A binder for this MarR family winged helix-turn-helix transcriptional regulator from Eubacteriales has to complement a chemically mixed surface. The site is largely helical, with aliphatic and aromatic side chains lying close to charged ones, so covering it means balancing nonpolar contact against the cost of taking polar groups out of water.

The target sequence is: MNNIYSDIYEKLSTLQWIMKRHQMFCQAESGPFADTSRGQGRILAMLKIQPKIATKELAYLLGIRQQSLNELLNKMEKNGYVERKPSENDKRVMIVHLTEKGKQVQQPKTDYQNIFNCLLPEIATNVAIFRSYY

The starting design, a 66-residue minibinder, is: SGIEKVIELLKERGKTDPILRRIYNIFSGAYRDILELEKRDPRAARDFARTLMLIAVHLHYYVMNN

The two are predicted to dock like this:
């Protein structure tokens, strides 16, 4: 007896397994020089596939507090990589826009490593939710 | 949306890469199931969609650099 929660979990787990087997995850080059700008790199990687997004939603996707996101966005806006504008539909909602300059930034593999580390906890959380139902 | 952008990239690349074709089928299927789940459990669907979006970022990087 299958249910939709189990079906989604199995697909996500299979994707992770295939991607790991074929080295499709960006593995960190964990040298002695940790890149302190990785927060900006994660934001940029996300915005490259979703160039317009509310700051509240972006903070949720990245798993960070709004204040932490705002500090990173301040730096990125100063450098011209992003712009923040109120939503036309609701002036209380702030929208992040990727600029043309931001689109052109080439990113090293290290910008992507922390996204994978977040993925493992997300799958574990979904397993716990699934087990609490069944 | 960002997930749909990655679906289109995987579809095109899956024409000539059987591993990316398998990923396309599973990834797009997960997306369809998440959209169906949203009708009755929007919070769970949102959590699953976050995981799929994180996978999408890695796949986008892979496709653009390979």
């Amino acid at each position: 007896m299958n249910n939709i929660y189990s079906d989604i979990y199995e697909k996500l787990s299979t994707l992770q397994w295939i991607m790991k087997r074929h080295q499709m995850f960006c593995q960190a080059e964990s040298g002695p020089f940790a890149d302190t700008s990785r927060g900006q790199g994660r934001i940029l990687a996300m915005l490259k596939i979703q160039p317009k997004i509310a700051t509240k939603e972006l903070a949720y996707l990245l798993g960070i507090r709004q204040q932490s996101l705002n500090e990173l966005l301040n730096k990125m806006e100063k450098n011209g990589y992003v712009e923040r504008k109120p939503s036309e539909n609701d002036k209380r909602v702030m929208i992040v826009h990727l600029t043309e300059k931001g689109k052109q930034v080439q990113q090293p593999k290290t910008d992507y490593q922390n996204i994978f580390n977040c993925l493992l906890p997300e799958i574990a959380t979904n397993v716990a939710i699934f087990r609490s139902y069944y | 949306s960002g997930i749909e952008k990655v679906i289109e990239l995987l579809k095109e690349r899956g024409k000539t890469d059987p591993i990316l074709r398998r990923i396309y089928n599973i990834f797009s299927g997960a997306y369809r199931d998440i959209l169906e789940l949203e009708k009755r459990d929007p919070r769970a669907a949102r959590d699953f969609a976050r995981t799929l979006m994180l996978i999408a970022v890695h796949l986008h990087y892979y496709v653009m650099n390979n």

All structures and effects on binding here are computed, and are presumably reasonable estimates rather than measurements. Each candidate is made from the incumbent, the best design so far, and judged against it. Mutations are carried forward only when a candidate becomes the incumbent.

## Positions 29 and 58

The first candidate combines G29->S and H58->F. Binder G29 grazes target K11, while H58 rests against target F25, I115 and F116 and hydrogen-bonds to the F116 backbone. The predicted affinity roughly equals that of the incumbent, which stays. Serine hydrogen-bonds to target K11, and phenylalanine gives up the backbone bond but reaches target M19, M24 and Y112, so gains and losses may cancel.

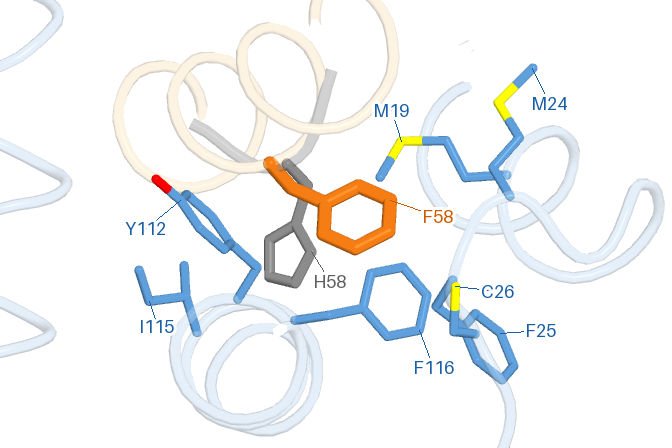
H58->F is shown with the old side chain gray, the new one orange, and target residues including M19, F25 and F116 blue. Dashes in these pictures mark polar contacts in a single prediction; a bond that most other predictions lack is treated as absent in the text.

## Positions 23 and 30

I23->F and A30->W alter binder helix 2, where isoleucine touches target L15, I18 and M24 and alanine touches target K11. With both in place, predicted binding falls sharply. The complex cannot be placed reliably, so overcrowding by the larger rings is only a conjecture.

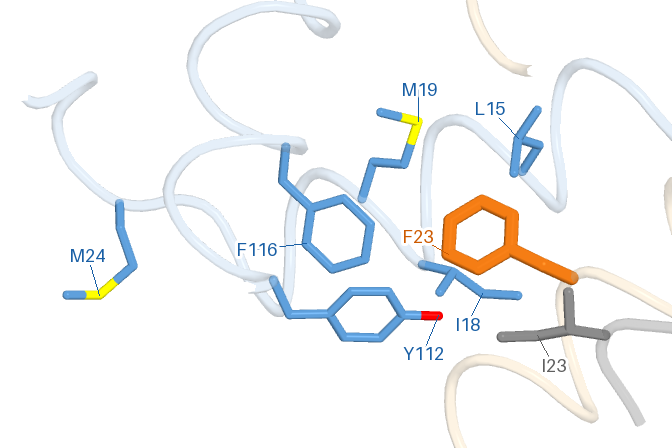
I23->F is shown with target L15, I18 and M24.

## Positions 23 and 58

I23->T replaces the same isoleucine, and H58->P replaces the histidine beside target F25, I115 and F116. Modelled binding after these mutations is stronger, and the candidate becomes the incumbent. Threonine only skims its neighbours, while proline nestles among target M19, F25, F116 and L119. A compact nonpolar ring may suit this hydrophobic patch better than histidine, although neither mutation is tested alone.

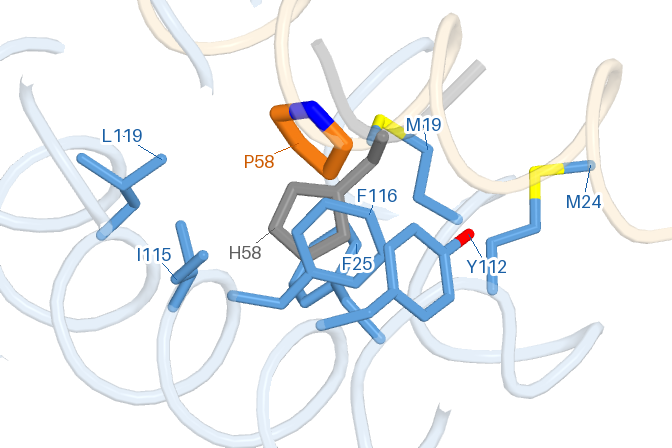
H58->P is shown with target M19, F25, F116 and L119.

## Positions 34 and 55

The binder is changed by I34->Y, at a contact with target I8, and I55->E, at a contact with target L15, M19 and I123. What follows is a severe predicted impairment. No dependable bound arrangement emerges. Burying a carboxylate among nonpolar residues is a plausible cause, though the bulkier tyrosine may contribute.

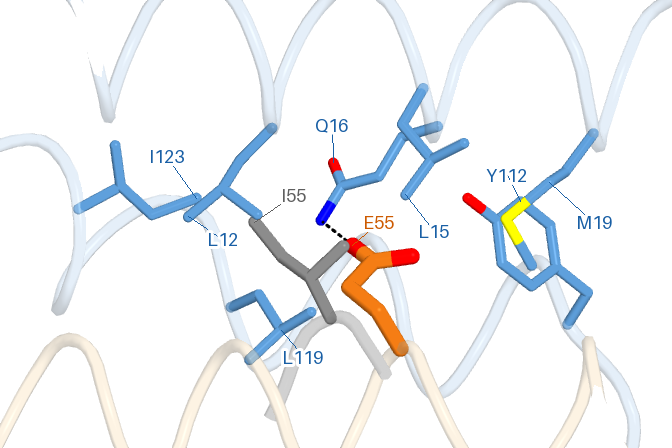
I55->E is shown with target L15, M19 and I123.

## Positions 54 and 61

This candidate carries L54->I and Y61->D. Binder L54 meets target E122 and I123, and Y61 lies against target A45, Q107 and Y112, hydrogen-bonding to Q107. The variant is expected to bind the target worse. Isoleucine now meets target L119, while aspartate scarcely reaches target Q107. Loss of the broad aromatic surface may explain the decline.

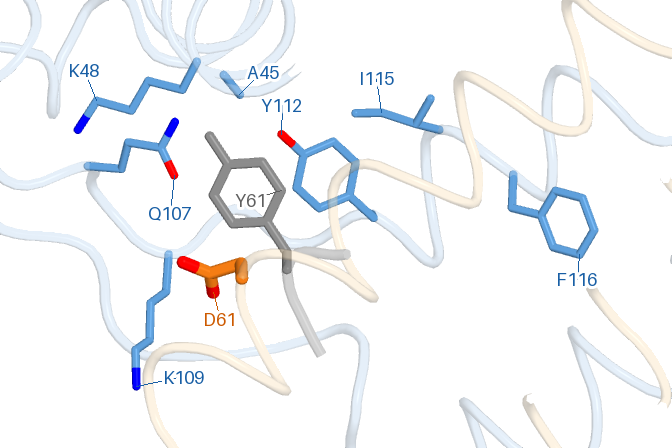
Y61->D is shown with target A45, Q107 and Y112.

## Positions 59 and 60

L59->M and H60->V replace residues touching target M19 and I49, respectively. According to the prediction, the variant binds far worse than the incumbent. Methionine keeps its partner, but valine makes no lasting contact, and binder K5 and V6 also leave target I49. Valine may be too short to hold this edge of the interface.

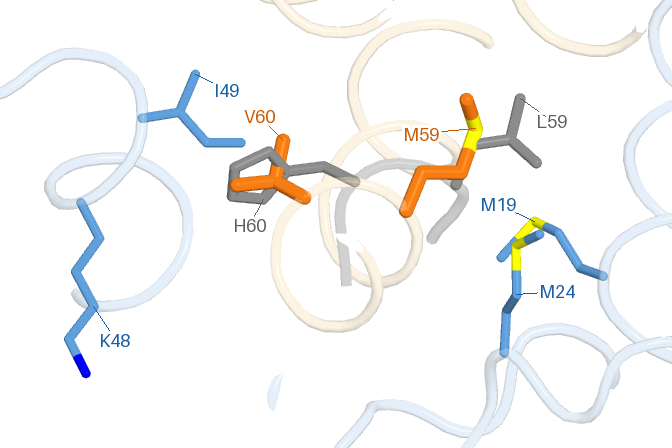
L59->M and H60->V are shown with target M19, M24, K48 and I49.

## Positions 56 and 60

A56->F and H60->D both lie near target I49, which alanine brushes and histidine contacts. The computed affinity trails the incumbent's by a wide margin. The binder shifts, and neither new side chain engages the target consistently. Losing histidine's contact may again matter, as may the added bulk at binder position 56.

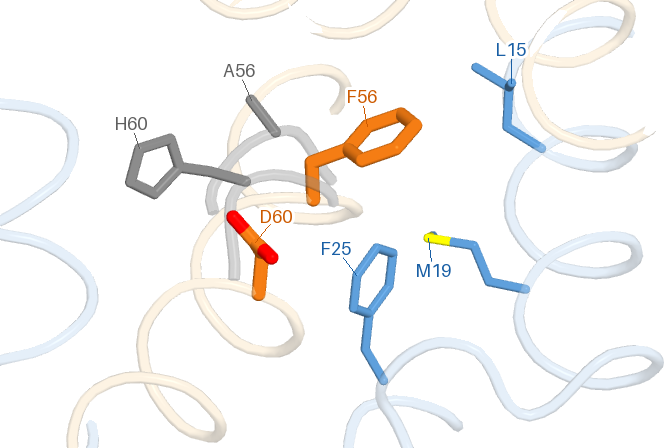
H60->D and A56->F are shown with target L15, M19 and F25, with the old binder superimposed on the new pose.

## Positions 33 and 62

D33->I replaces an aspartate that touches target I4 and I8, lies near target D7 and forms a salt bridge with target K11. Y62->F alters a ring resting on target M24. With these in place, modelled binding falls. Both new residues retain their neighbours, but isoleucine cannot form the salt bridge, which may be worth more than relief from the nearby like charge.

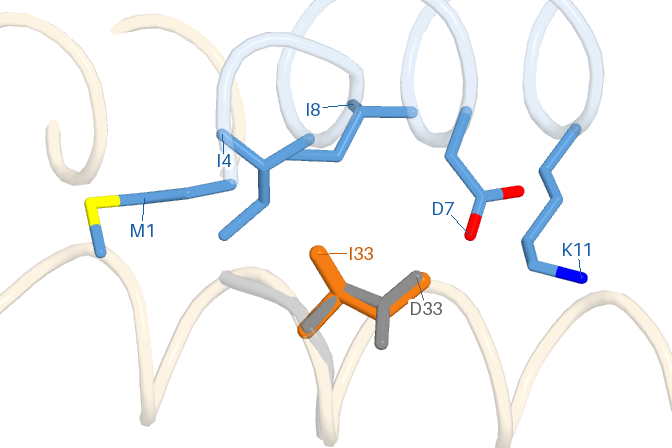
D33->I is shown with target I4, D7, I8 and K11.

## Positions 37 and 47

L37->I changes a contact with target I4, Y5 and I8, and D47->M replaces an aspartate that hydrogen-bonds to target Y60 and touches target F130. Predicted binding afterwards is stronger, making this candidate the incumbent. Isoleucine keeps the same partners, methionine settles against target I129, and binder T51 gains a hydrogen bond to target E122. Methionine probably costs less to remove from water than aspartate, though either mutation could supply the gain.

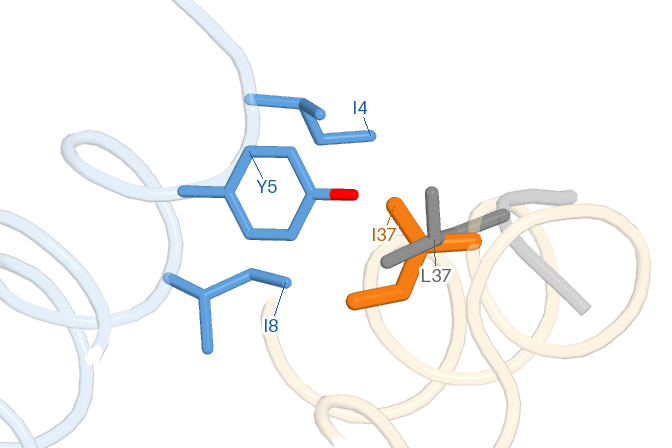
L37->I is shown with target I4, Y5 and I8.

## Positions 37 and 61

The binder receives I37->L, restoring leucine beside target I4, Y5 and I8, and Y61->F, where tyrosine now touches target F25, K109 and Y112. The computed consequence is impaired binding. Leucine keeps those partners, but phenylalanine and binder P58 both lose target F25. Either isoleucine's shape or tyrosine's hydroxyl may help seat the helices.

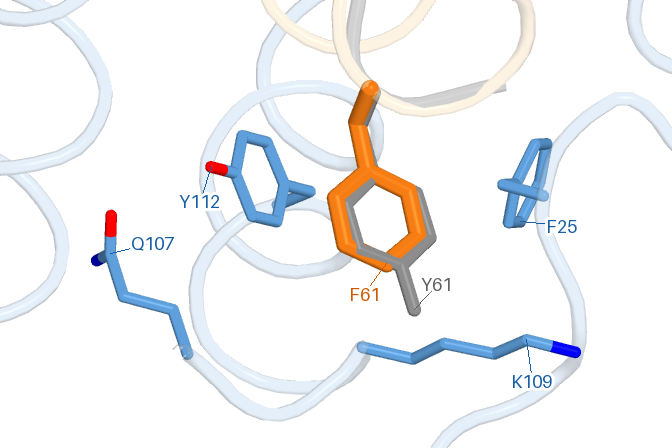
Y61->F is shown with target F25, K109 and Y112.

## Positions 6 and 54

V6->G removes a side chain that grazes target I49, and L54->F enlarges one lying against target I115 and E122. This variant is expected to bind much worse. Glycine makes no stable contact, phenylalanine meets target I49, I115 and L119, and binder K5 loses its hydrogen bond to the target K48 backbone. The ring may displace the binder, while glycine may loosen helix 1.

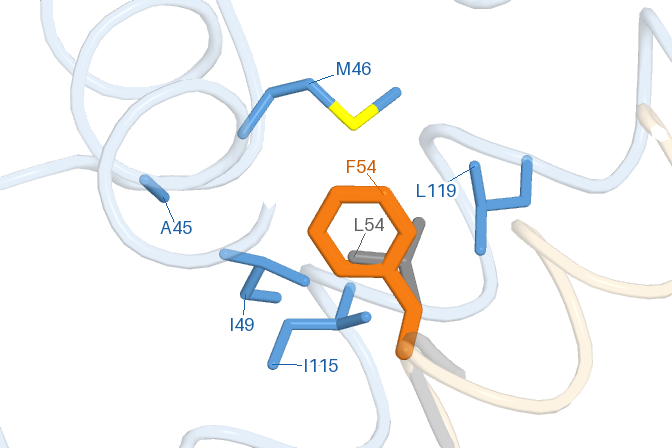
L54->F is shown with target I49, I115 and L119, with the old binder superimposed on the new pose.

## Positions 41 and 54

Here L54->F, at the same contact with target I115 and E122, accompanies D41->R, at a loop residue hydrogen-bonded to target Y5. The prediction puts binding far below the incumbent's. Arginine leaves target Y5 for F130, and phenylalanine meets target R42, I115 and L119. Both candidates bearing this ring fare badly, suggesting that it is too large, although it is never tested alone.

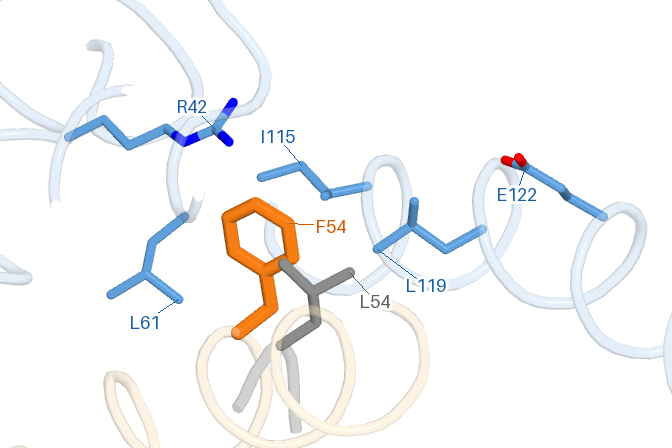
L54->F is shown with target R42, I115 and L119.

## Positions 33 and 55

D33->K reverses the charge paired with target K11, and I55->D replaces a contact with target L12, L15 and L119. The predicted affinity lags far behind the incumbent's. The bound geometry is too uncertain to interpret, but repulsion between lysines and burial of an acid are both plausible, and agree with the earlier mutations at these positions.

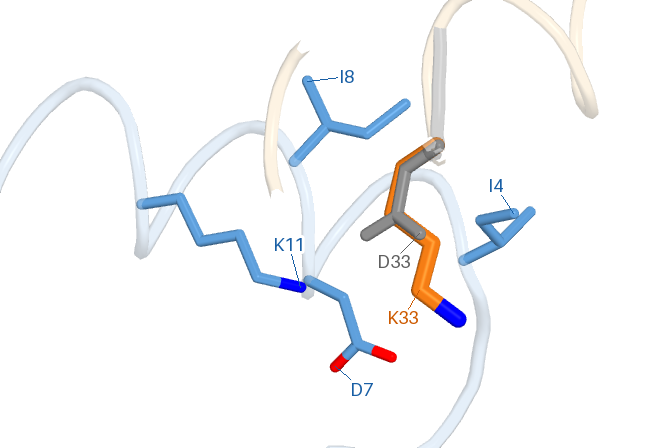
D33->K is shown with target D7 and K11, with the variant superimposed on the earlier design's pose.

## Positions 47 and 58

M47->D changes the contact with target I129, and P58->F changes that with target M19, F25, I115 and F116. With both installed, computed binding drops steeply. Aspartate regains its hydrogen bond to target Y60, while phenylalanine gains target M24 but loses F25 and I115. The restored bond apparently cannot offset the altered nonpolar fit.

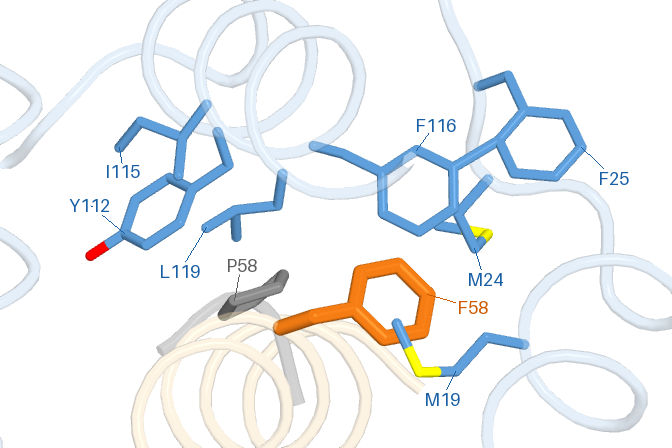
P58->F is shown with target M19, M24, F25 and F116.

## Positions 50 and 52

R50->E replaces an arginine that hydrogen-bonds to the backbone of target Y60 and L61 and pairs with target E122. L52->I alters a contact with target L12. Modelled binding is then much weaker. Glutamate pairs with target R42 instead, and isoleucine disengages. A carboxylate cannot donate arginine's hydrogen bonds, which probably accounts for part of the loss.

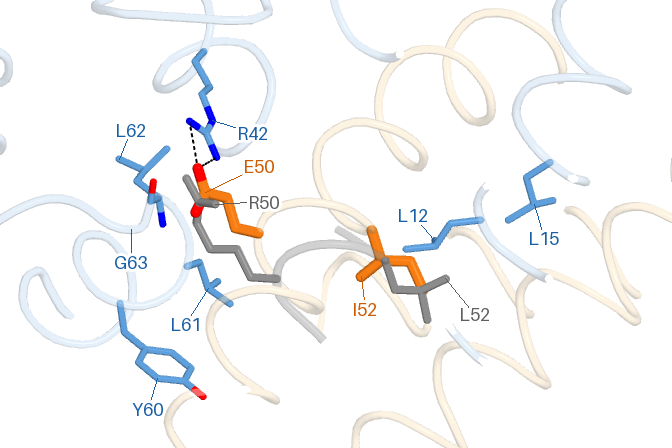
R50->E and L52->I are shown with target L12, R42, Y60 and L61.

## Positions 20 and 44

The binder is altered by L20->V and A44->G, at residues only brushing target M24 and Y5, respectively. The predicted result is impairment. Neither replacement holds a contact, and binder L52 and L54 lose packing against the target. The marginal original contacts explain little, so the effect may be indirect, perhaps through less stable helices.

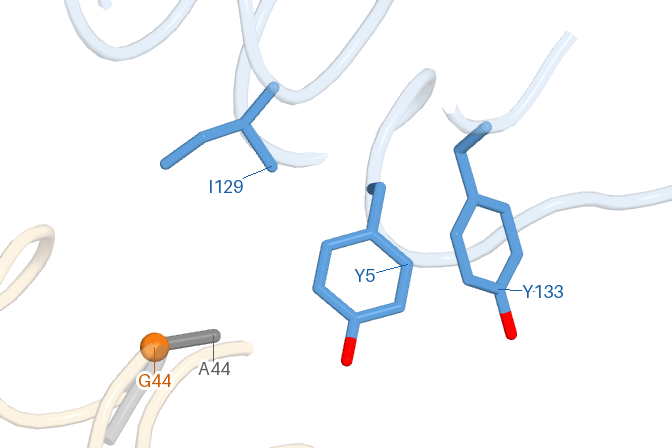
A44->G is shown with target Y5, I129 and Y133.

## Positions 47 and 60

M47->E and H60->R replace residues touching target I129 and I49, respectively. This candidate is expected to bind far worse. Arginine keeps its partner, while glutamate trades target I129 for F130 and a hydrogen bond to Y60. Binder T51 also loses target E122. As with aspartate, an acid at position 47 may seat the helix less well, though arginine could share responsibility.

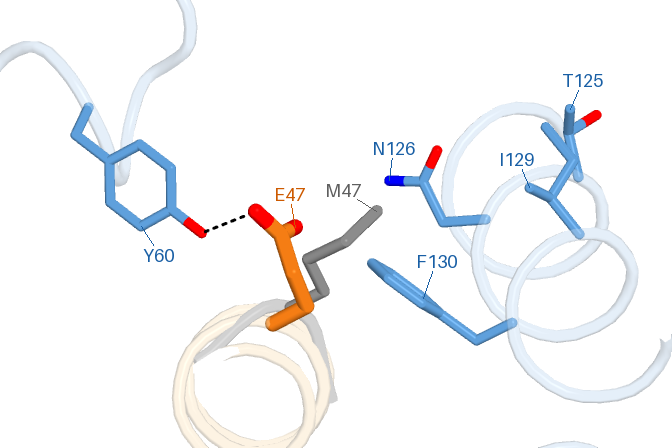
M47->E is shown with target Y60, I129 and F130.

## Positions 22 and 36

R22->M and E36->T remove charges beside target I18 and I4, respectively. According to the prediction, binding is far poorer than the incumbent's. Both contacts persist, and binder P58 loses target I115. These small changes do not explain so large a decline.

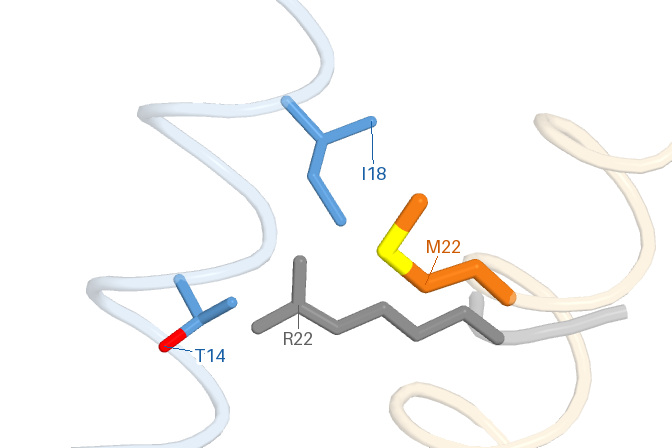
R22->M is shown with target T14 and I18.

## Positions 1 and 50

S1->F changes a terminal residue grazing target I49, and R50->N shortens the side chain engaging target Y60, L61 and E122. The computed affinity falls far short of the incumbent's. Neither replacement maintains a contact, and binder R46 loses its salt bridge to target E57. Together with R50->E, this suggests that arginine's reach and charge matter.

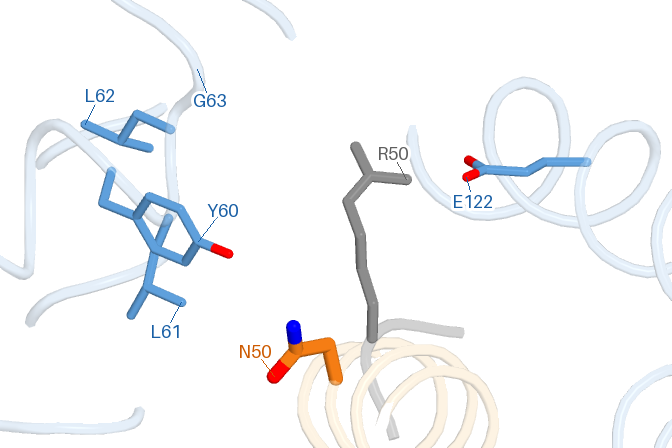
R50->N is shown with target Y60, L61 and E122.

## The resulting design

The best design carries I23->T, L37->I, D47->M and H58->P. It is predicted to bind far better than the starting design, through a confidently modelled interface.

Its sequence is: SGIEKVIELLKERGKTDPILRRTYNIFSGAYRDILEIEKRDPRAARMFARTLMLIAVPLHYYVMNN

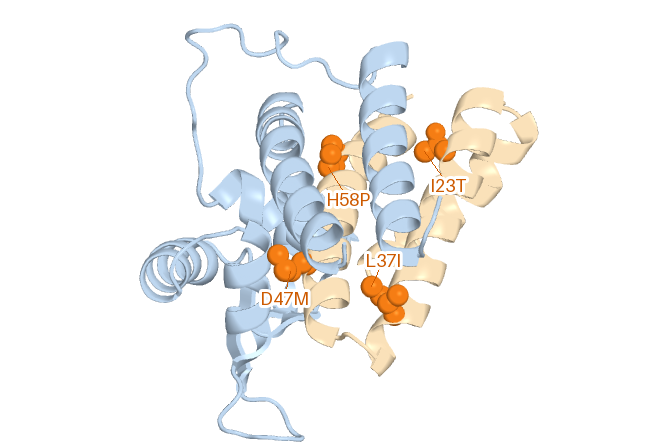
The final complex is shown with the target pale blue, the binder pale orange, and side chains that differ from the start as orange spheres.

The predictions favor a nonpolar face on binder helix 3, with moderately sized aliphatic residues at 54 and 55, methionine at 47 against target I129, and compact proline at 58 among target M19, F25 and F116. Binder H60 and Y61 cover target I49 and Y112, while binder I37 on helix 2 covers target I4, Y5 and I8. Around this face, they favor specific polar partners: binder R50 for target E122 and the backbone of Y60 and L61, binder D33 for target K11, and binder D41 for target Y5.

Because the mutations come in pairs, each individual preference remains an inference. Within that limit, the predictions favor a binder that avoids acids at 47, 55, 60 and 61, large rings at 23, 30, 54 and 56, and new glycines in its helices, and that keeps arginine at 50.